Designing a nanobody against MCUb

The surface this nanobody covered on MCUb, a regulatory subunit of the mitochondrial calcium uniporter, consisted of a short helical stretch and the loops around it, with a little strand at one edge. It mixed exposed hydrophobic side chains with small polar ones and open backbone. All structures and binding changes described here were computed, and none was checked by experiment.

Target sequence: QVLCVKLCESLKCYQAHLYSTVAPPDEVTVSYRHGLPLITLTLPSRNERCQFVVKPMLSTVGSFLQDVQNEDKGVKNAAIFTADGSEIATSTLMGFLLMNDFKLVINKITYDVQCP

Starting nanobody: QVQLQESGGGLVQAGGSLRLSCAASGSISRIIAMGWYRQAPGKEREFVAAINSKGKTRYADSVKGRFTISRDNAKNTVYLQMNSLKPEDTAVYYCAVLDSPSGPTNYWGQGTQVTVSS

Structure prediction before any mutation:
């Protein structure tokens, strides 16, 4: 469900077998592989670029945020807001969340996430 | 507060077509997304398709090229045109809506049966 790649200077960094660091380390991105959404972010304590696989029928905002906290205990708080600033309920299905741009807040840092 | 009424299910031969409709009514504030999930017997509910208020669409890989989601904003209605149906498309199809009056809330329809015979 989570695949992480250490940040490196070269495309020949093969130990993770994940070849995509398609955005700057401080950016949160959404992409799709074989129809599954992938949310990519850098974990603040680990200096790793991680892709979280979202299963739209199973994943809620709450389960996604818990997965992020499980991967990095330095994440003390996290929440998702609509692009215009309304907090999104943790029971919300990720498949519907990802139909619109949103804000991800981690440790009081706000990331504006564009959904393709 | 939001009521969903699904229609259009039924029995169809493989290769055939059906069009599902889902009308949203009640205390509607701002619909962020509308879409369809399905559940086959003995399986978990799975995503089929969604459309947002700007017309952006997403499809499960298993239905891309065969299913088309659309919406009528004036009627708060979402449609699923299902072409080239296969027996593995047999399921109860559920309409779902994400509405945001005080924080996004998911609403679900009662489901409509689609059966595709070989």
């Amino acid at each position: 469900q989570v695949l992480c790649v250490k940040l490196c200077e070269s495309l020949k960094c093969y130990q993770a077998h994940l070849y995509s660091t398609v955005a700057p380390p401080d950016e949160v991105t959404v992409s799709y592989r074989h129809g599954l959404p992938l949310i990519t972010l850098t974990l603040p304590s680990r200096n790793e670029r991680c892709q979280f696989v979202v299963k739209p029928m199973l994943s809620t905002v709450g389960s996604f945020l818990q997965d992020v906290q499980n991967e990095d205990k330095g994440v003390k708080n996290a929440a998702i807001f609509t692009a215009d600033g309304s907090e999104i309920a943790t029971s919300t299905l990720m498949g519907f969340l990802l139909m619109n741009d949103f804000k991800l807040v981690i440790n009081k840092i706000t990331y504006d996430v564009q959904c393709p | 507060q939001v009521q969903l009424q699904e229609s259009g299910g039924g029995l169809v031969q493989a290769g055939g077509s059906l069009r599902l409709s889902c009308a949203a009514s009640g205390s509607i504030s701002r619909i962020i997304a509308m879409g369809w999930y399905r559940q086959a017997p003995g399986k978990e509910r799975e995503f089929v398709a969604a459309i947002n208020s700007k017309g952006k669409t997403r499809y499960a890989d298993s239905v891309k090229g065969r299913f088309t989601i659309s919406r009528d904003n004036a009627k708060n209605t979402v449609y699923l045109q299902m072409n080239s149906l296969k027996p593995e498309d047999t399921a109860v199809y559920y309409c779902a809506v994400l509405d945001s009056p005080s924080g996004p809330t998911n609403y679900w329809g009662q489901g409509t049966q689609v059966t595709v015979s070989s």

Residues are numbered sequentially along each chain, without an antibody numbering scheme. In the starting model, the target's helical Phe96 and Met99 lay against the nanobody's CDR1 and CDR2, while CDR3 ran from Phe96 along the target loop between Ile88 and Leu93. A script chose the mutations, all in the nanobody, and each design was built on and compared with the best design so far.

1. G35S/L98F made a much poorer predicted binder than the starting nanobody. In CDR1, Gly35 had only grazed the target's Phe96, while Leu98 in CDR3 had rested against the target's Thr92 and Phe96. The variant could not be placed reliably on the target. Both mutations added bulk beside the same aromatic ring, so crowding was a plausible cause, though either could have been responsible.

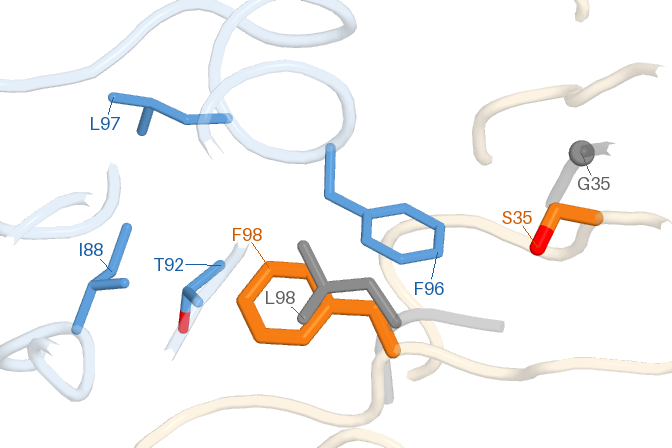
L98F and G35S near target Thr92 and Phe96, with old side chains in gray, new ones in orange and target residues in blue. Dashes in these pictures mark polar contacts in a single prediction; some don't hold up in repeat predictions, and the text doesn't count them.

2. With P104A/N106Y, both in CDR3, predicted binding stayed about the same. Pro104 had leaned on the target's Ile88, whereas alanine just brushed Ala89 and Thr92. Asn106 had hydrogen-bonded to the backbone of target Ser91, and tyrosine found no lasting partner. Framework contacts with target Phe96 and Leu93 also disappeared. These losses did not explain the unchanged outcome, and the pair was not kept.

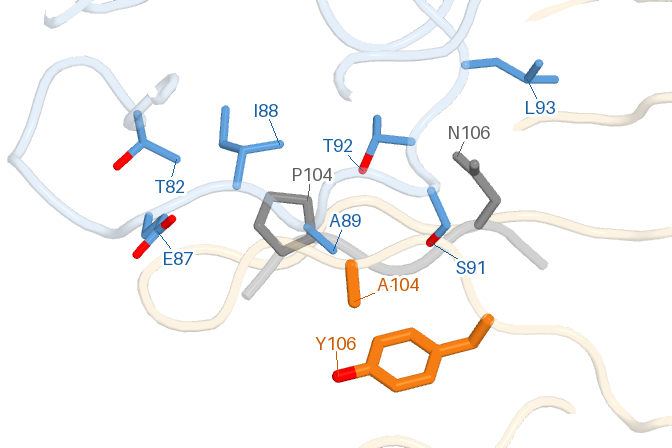
N106Y and P104A beside target Ile88, Ala89, Ser91 and Thr92.

3. R30T/G103E was also neither a better nor a poorer predicted binder, and was left behind. Threonine in CDR1 gave up Arg30's salt bridge to the target's Asp84. In CDR3, glutamate stayed at the fringe, as glycine had, skimming target Glu87 and now Ala89. The salt bridge seemed dispensable, although a new contact between nanobody Pro104 and target Ser86 may have helped offset its loss.

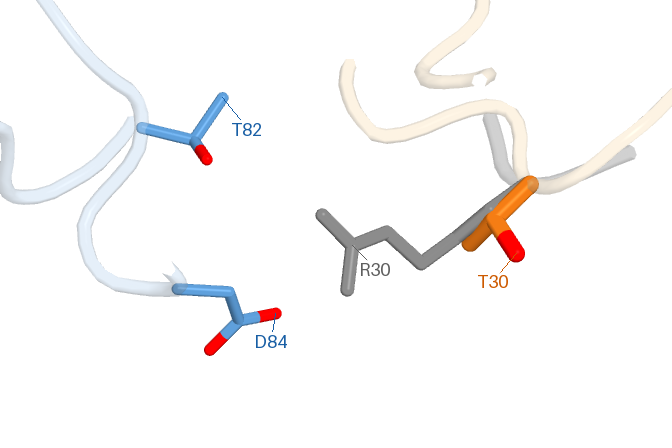
R30T with target Thr82 and Asp84.

4. R30W/I51F gave a far poorer predicted binder. Tryptophan could not reproduce Arg30's salt bridge to target Asp84, and phenylalanine replaced a CDR2 isoleucine that had lightly touched target Met99. No dependable model of the complex emerged. Since the previous design had tolerated losing the salt bridge, the bulk of one or both new rings was the likelier problem.

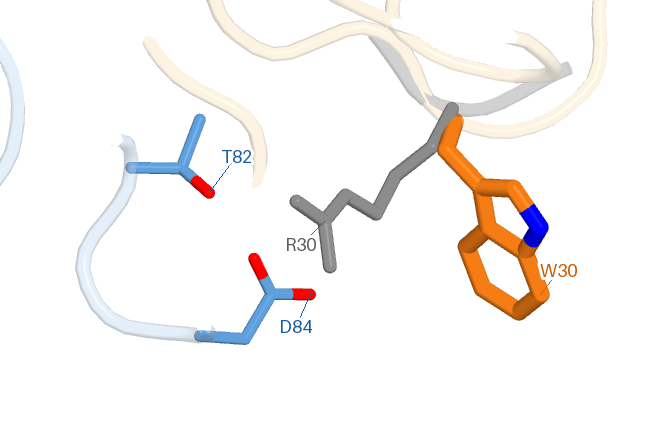
R30W with target Thr82 and Asp84.

5. Predicted binding fell sharply with G35N/K56I. Asparagine put a polar side chain where CDR1's Gly35 had sat close to target Phe96. Isoleucine in CDR2 could not donate the hydrogen bond that Lys56 had made to the backbone of target Cys115. The variant's position was uncertain, but this second setback involving Gly35 hinted that there was little room there.

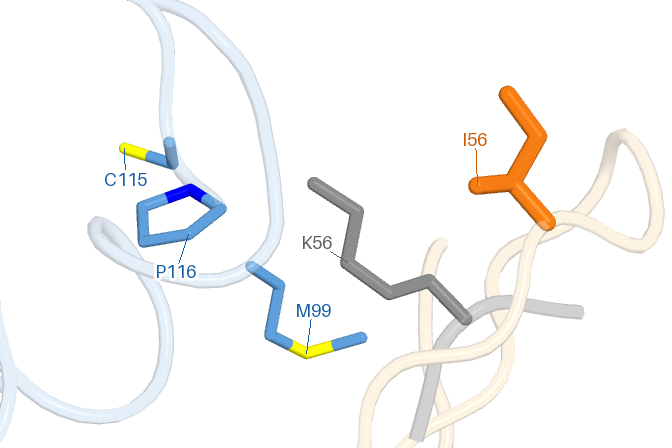
K56I near target Met99, Cys115 and Pro116.

6. A96R/N106S was a much poorer predicted binder, with no trustworthy docking position. Ala96, at the base of CDR3, had sat directly against the target's Phe96, and Asn106 had bonded to the target's Ser91 backbone. That bond had been lost without harm in design 2, so suspicion fell more on forcing a long, charged arginine into an alanine-sized space.

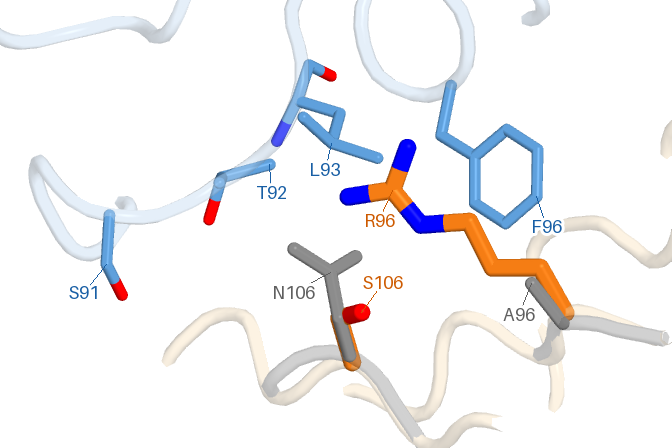
A96R and N106S, laid onto the earlier design's pose, with target Ser91, Thr92, Leu93 and Phe96.

7. G103R/T105Q produced a better predicted binder and became the best design so far. In CDR3, Gly103 had scarcely reached target Glu87, but arginine settled against Ala89. Gln105 brushed target Ala89 and Thr92, where threonine had made no consistent contact. Nanobody Pro104 gained contacts with target Thr82 and Ser86, and framework Glu46 met target Met57, although Asn106 lost its bond to Ser91. The longer side chains may have seated CDR3 more fully on the target loop, but their contributions could not be separated.

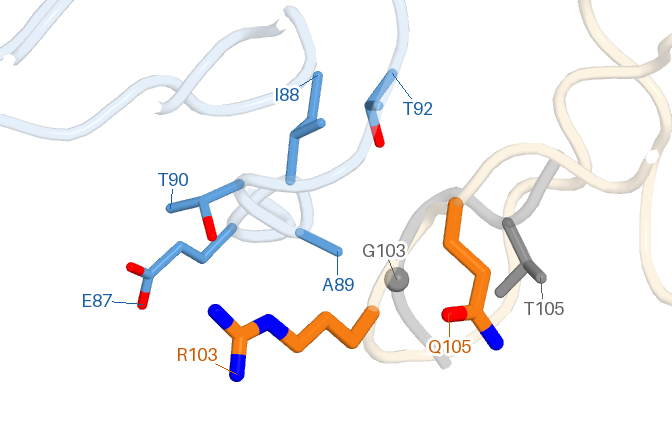
G103R and T105Q along target Glu87, Ala89 and Thr92.

8. P104A/N106G, added to design 7, made a poorer predicted binder. Pro104 had covered target Thr82, Ser86 and Ile88. Alanine kept only Ile88 of these, though its backbone formed additional hydrogen bonds. Asn106 had by now been lying against target Thr92 and Leu93 and bonding to the Leu93 backbone, all of which glycine lost. Nanobody Arg103 also left target Ala89. Smaller, more flexible residues probably loosened the loop's fit.

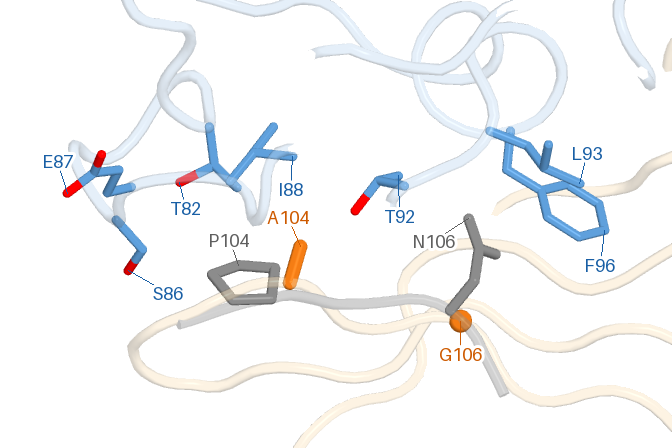
P104A and N106G facing target Thr82, Ser86, Ile88, Thr92 and Leu93.

9. L98V/N106G was a far poorer predicted binder and could not be positioned with confidence. Valine shortened the nanobody side chain lying on target Thr92 and Phe96, while glycine removed Asn106's contacts with Thr92 and Leu93. Trimming both may have left too little of CDR3 against this patch.

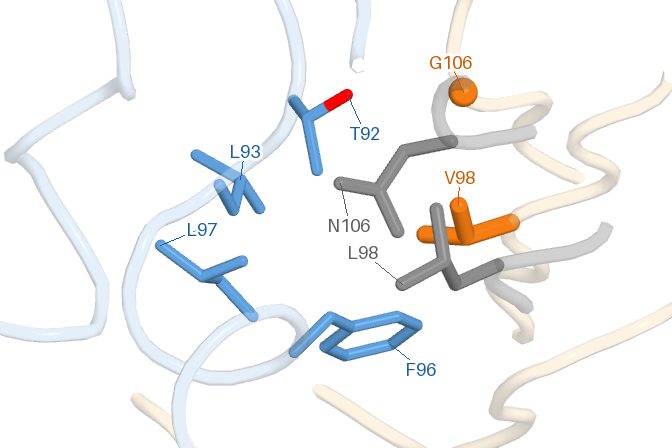
L98V and N106G with target Thr92, Leu93 and Phe96.

10. L98V/Y107F was a poorer predicted binder too, though by less. Val98 still reached target Thr92 and Phe96, and neither tyrosine nor phenylalanine at CDR3 position 107 engaged the target consistently. Asn106 regained its bond to target Ser91, but contacts with target Met57, Met99 and Thr82 were lost elsewhere. The milder decline suggested that N106G had contributed to the previous result.

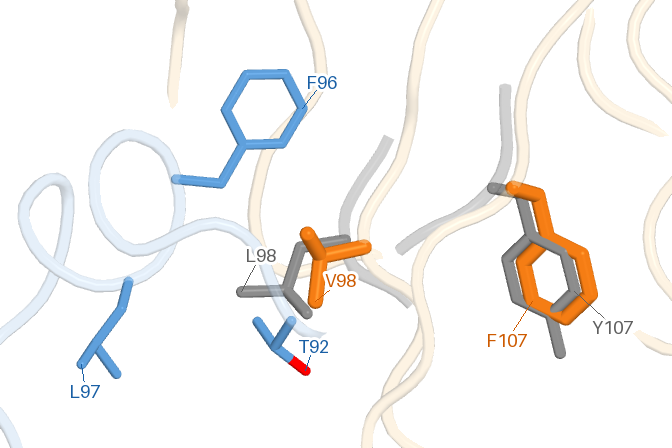
L98V and Y107F, shown with target Thr92, Phe96 and Leu97.

11. A33L/N106G yielded a much poorer predicted binder, for which no reliable complex was found. Ala33 in CDR1 had fitted against both Phe96 and Met99 of the target. Leucine suited that hydrophobic chemistry but may have been too large. The simultaneous loss of Asn106's hold on target Thr92 and Leu93 left the cause open.

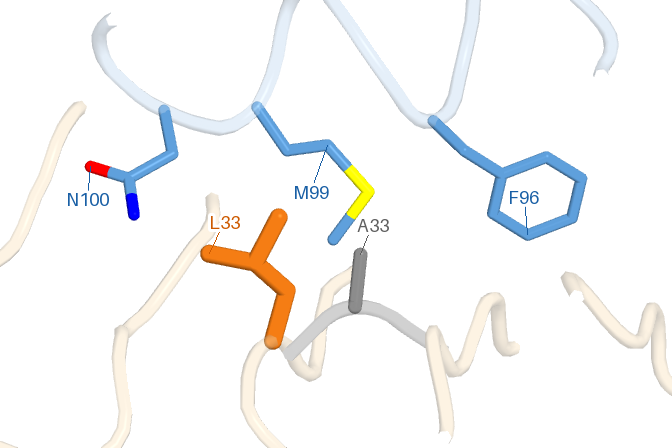
A33L beside target Phe96, Met99 and Asn100.

12. The CDR3 pair L98Y/P101N was a far poorer predicted binder. Tyrosine touched target Thr92 and Phe96 just as leucine had, and position 101 made no persistent contact before or after. Nanobody Glu46 lost target Met57, and Pro104 lost target Ile88. These changes hardly accounted for so large a drop, though a bulky ring or the missing proline might have reshaped the loop.

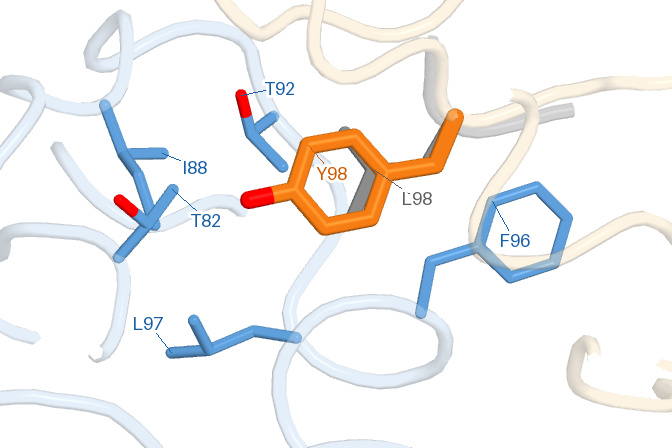
L98Y near target Ile88, Thr92 and Phe96.

13. With M34Y/R58Y came another much poorer predicted binder, its placement unresolved. In CDR2, Arg58 had lain across target Tyr32 and Met99 and hydrogen-bonded to Tyr32 and the Pro116 backbone, a combination that a rigid tyrosine would struggle to copy. Met34 in CDR1 had only grazed target Phe96, but this position usually points into the nanobody's core, so enlarging it may have disturbed the fold.

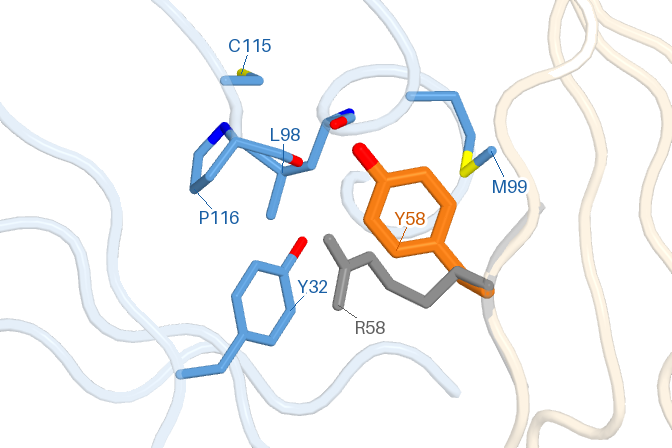
R58Y, laid onto the earlier design's pose, with target Tyr32, Met99 and Pro116.

14. V97L/L98R was a better predicted binder than design 7 and replaced it as the best design so far. Nanobody Leu97, like valine before it, only skimmed target Phe96. Arg98 kept leucine's contacts with target Thr92 and Phe96 and added a hydrogen bond to Thr92. Its flexible hydrocarbon stem and polar tip plausibly suited this mixed patch better than valine or the aromatic rings had, although V97L may have contributed. The framework contacts shifted as well: Tyr37 and Arg45 met target Leu58, and Glu44 took over Met57 from Tyr37 and Glu46. Nanobody Arg58 lost its bond to target Pro116.

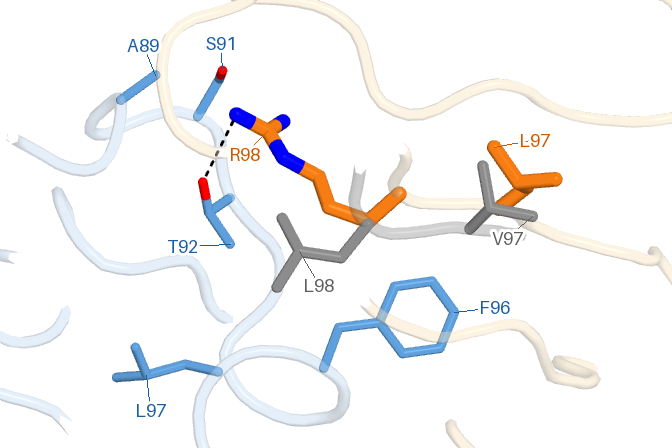
L98R and V97L with target Ser91, Thr92 and Phe96.

15. K54R/N106G, built on design 14, was a much poorer predicted binder and had no well-defined position on the target. Lys54 in CDR2 had made no regular contact, and arginine preserved its charge. Asn106 had bonded to the target's Ser91 backbone and rested on Leu93, making its replacement with glycine the more likely cause.

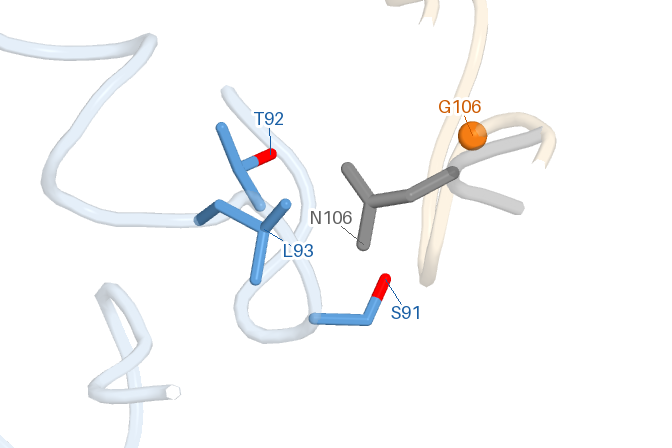
N106G, laid onto the earlier design's pose, beside target Ser91, Thr92 and Leu93.

16. R58S/L97F also gave a far poorer predicted binder, with no convincing model of the complex. Serine was presumably too short to replace nanobody Arg58, which had spanned target Tyr32 and Met99 and now bonded to the Gly95 backbone. Phenylalanine added bulk at nanobody position 97, which had only a faint contact with target Phe96. Either could have hurt, but both replacements of Arg58 had now accompanied large declines.

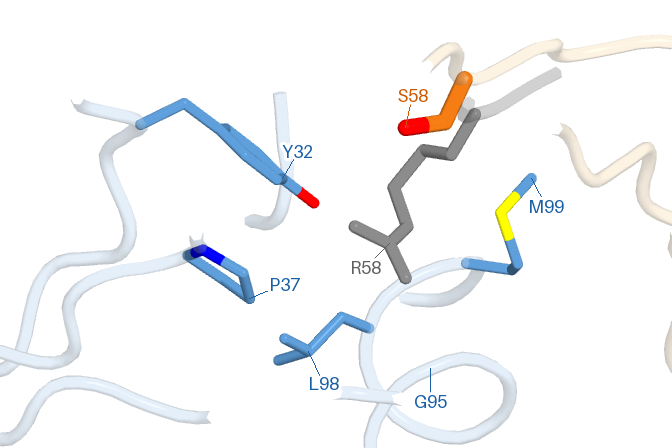
R58S among target Tyr32, Gly95 and Met99.

17. T57N/P101R made a much poorer predicted binder that could not be docked dependably. Thr57 in CDR2 had been at the margin of target Met99. Pro101 had become part of the interface in design 14, touching target Thr82 and sharing a backbone hydrogen bond with Ala89. Arginine may have cost CDR3 a shape that proline supported, which would also fit design 12.

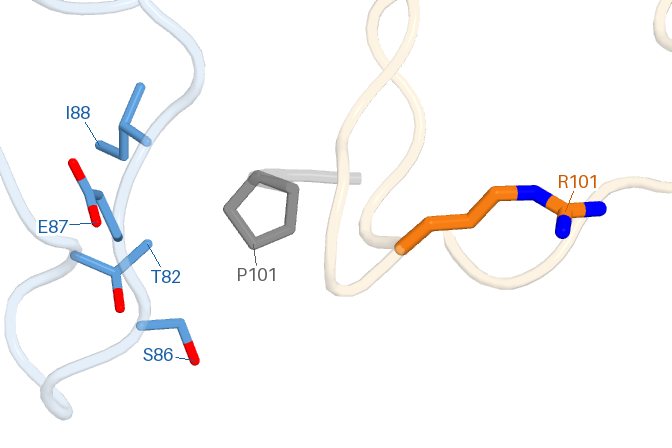
P101R, laid onto the earlier design's pose, near target Thr82, Ser86, Glu87 and Ile88.

18. A33L/Y107F was a far poorer predicted binder, again without a credible placement. Nanobody Tyr107 had stayed clear of the target, whereas Ala33 had been tucked against target Phe96 and Met99. Alongside design 11, this pointed to leucine overfilling a tight space, although Y107F had also appeared in an earlier decline.

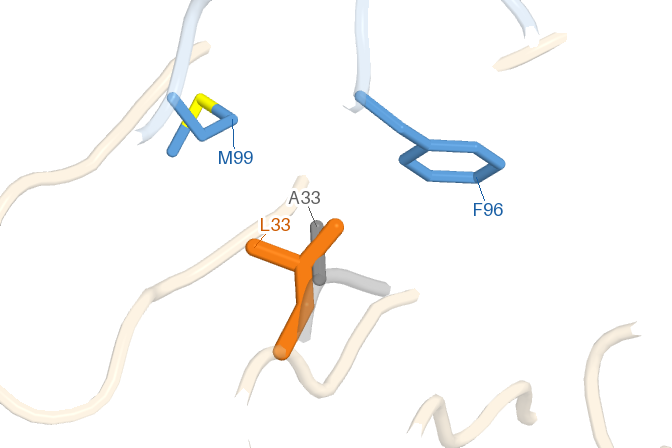
A33L with target Phe96 and Met99.

19. P104A/N106G, this time on design 14, was a much poorer predicted binder. The backbone at nanobody position 104 switched its hydrogen bond from target Ser91 to Thr92. Gly106 lost asparagine's contacts with target Ser91 and Leu93 and merely brushed Phe96. The whole nanobody shifted, separating its Ala33 from target Phe96 and its Tyr37 from target Leu58, despite some new contacts. This suggested that the CDR3 pair helped position the wider interface.

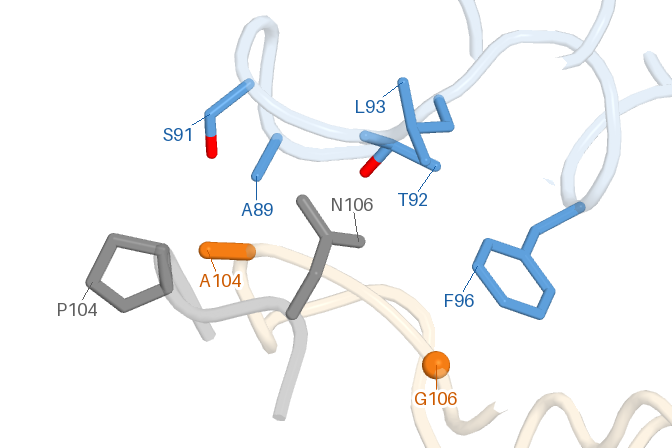
P104A and N106G along target Ser91, Thr92, Leu93 and Phe96.

Design 14 was the best overall, carrying V97L/L98R/G103R/T105Q. It was a much better predicted binder than the starting nanobody, with moderate confidence in the modelled interface.

Final nanobody: QVQLQESGGGLVQAGGSLRLSCAASGSISRIIAMGWYRQAPGKEREFVAAINSKGKTRYADSVKGRFTISRDNAKNTVYLQMNSLKPEDTAVYYCALRDSPSRPQNYWGQGTQVTVSS

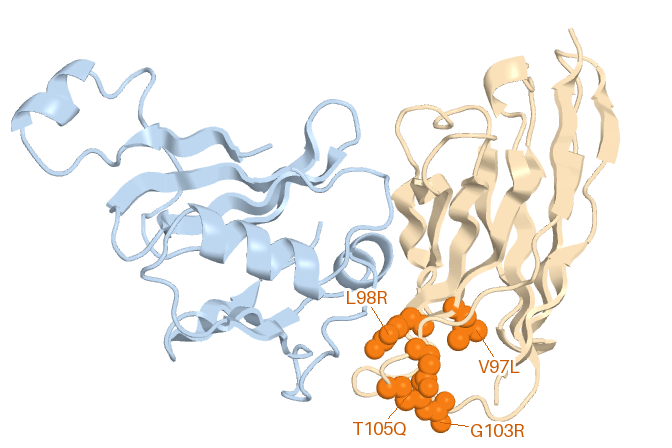
The final complex, with the target in pale blue, the nanobody in pale orange and side chains that differ from the start as orange spheres.

The predictions favored a close fit around the target's Phe96 and Met99, with small nanobody residues at Ala33, Gly35, Ala50 and Ala96. At the edge of this hydrophobic patch, they favored long side chains that could both lie against the surface and donate hydrogen bonds: nanobody Arg98 at target Thr92 and Phe96, Arg58 at Tyr32, Gly95 and Met99, and Lys56 at Met99 and the Cys115 and Pro116 backbone. Framework Tyr37, Arg45, Phe47 and Trp108 extended the modelled interface over target Pro56, Leu58 and Leu93.

Along the target loop from Thr82 to Leu93, the predictions favored a CDR3 with long polar residues at 103 and 105, prolines at 101 and 104, and Asn106 against target Ser91 and Leu93. The starting salt bridge to target Asp84 appeared optional. They disfavored enlarging the small residues beside Phe96, replacing Arg58, placing valine or an aromatic ring at nanobody position 98, and reducing Asn106 to glycine. Because every mutation was tested in a pair, these preferences remained inferences, strongest where the same position gave similar results with different partners.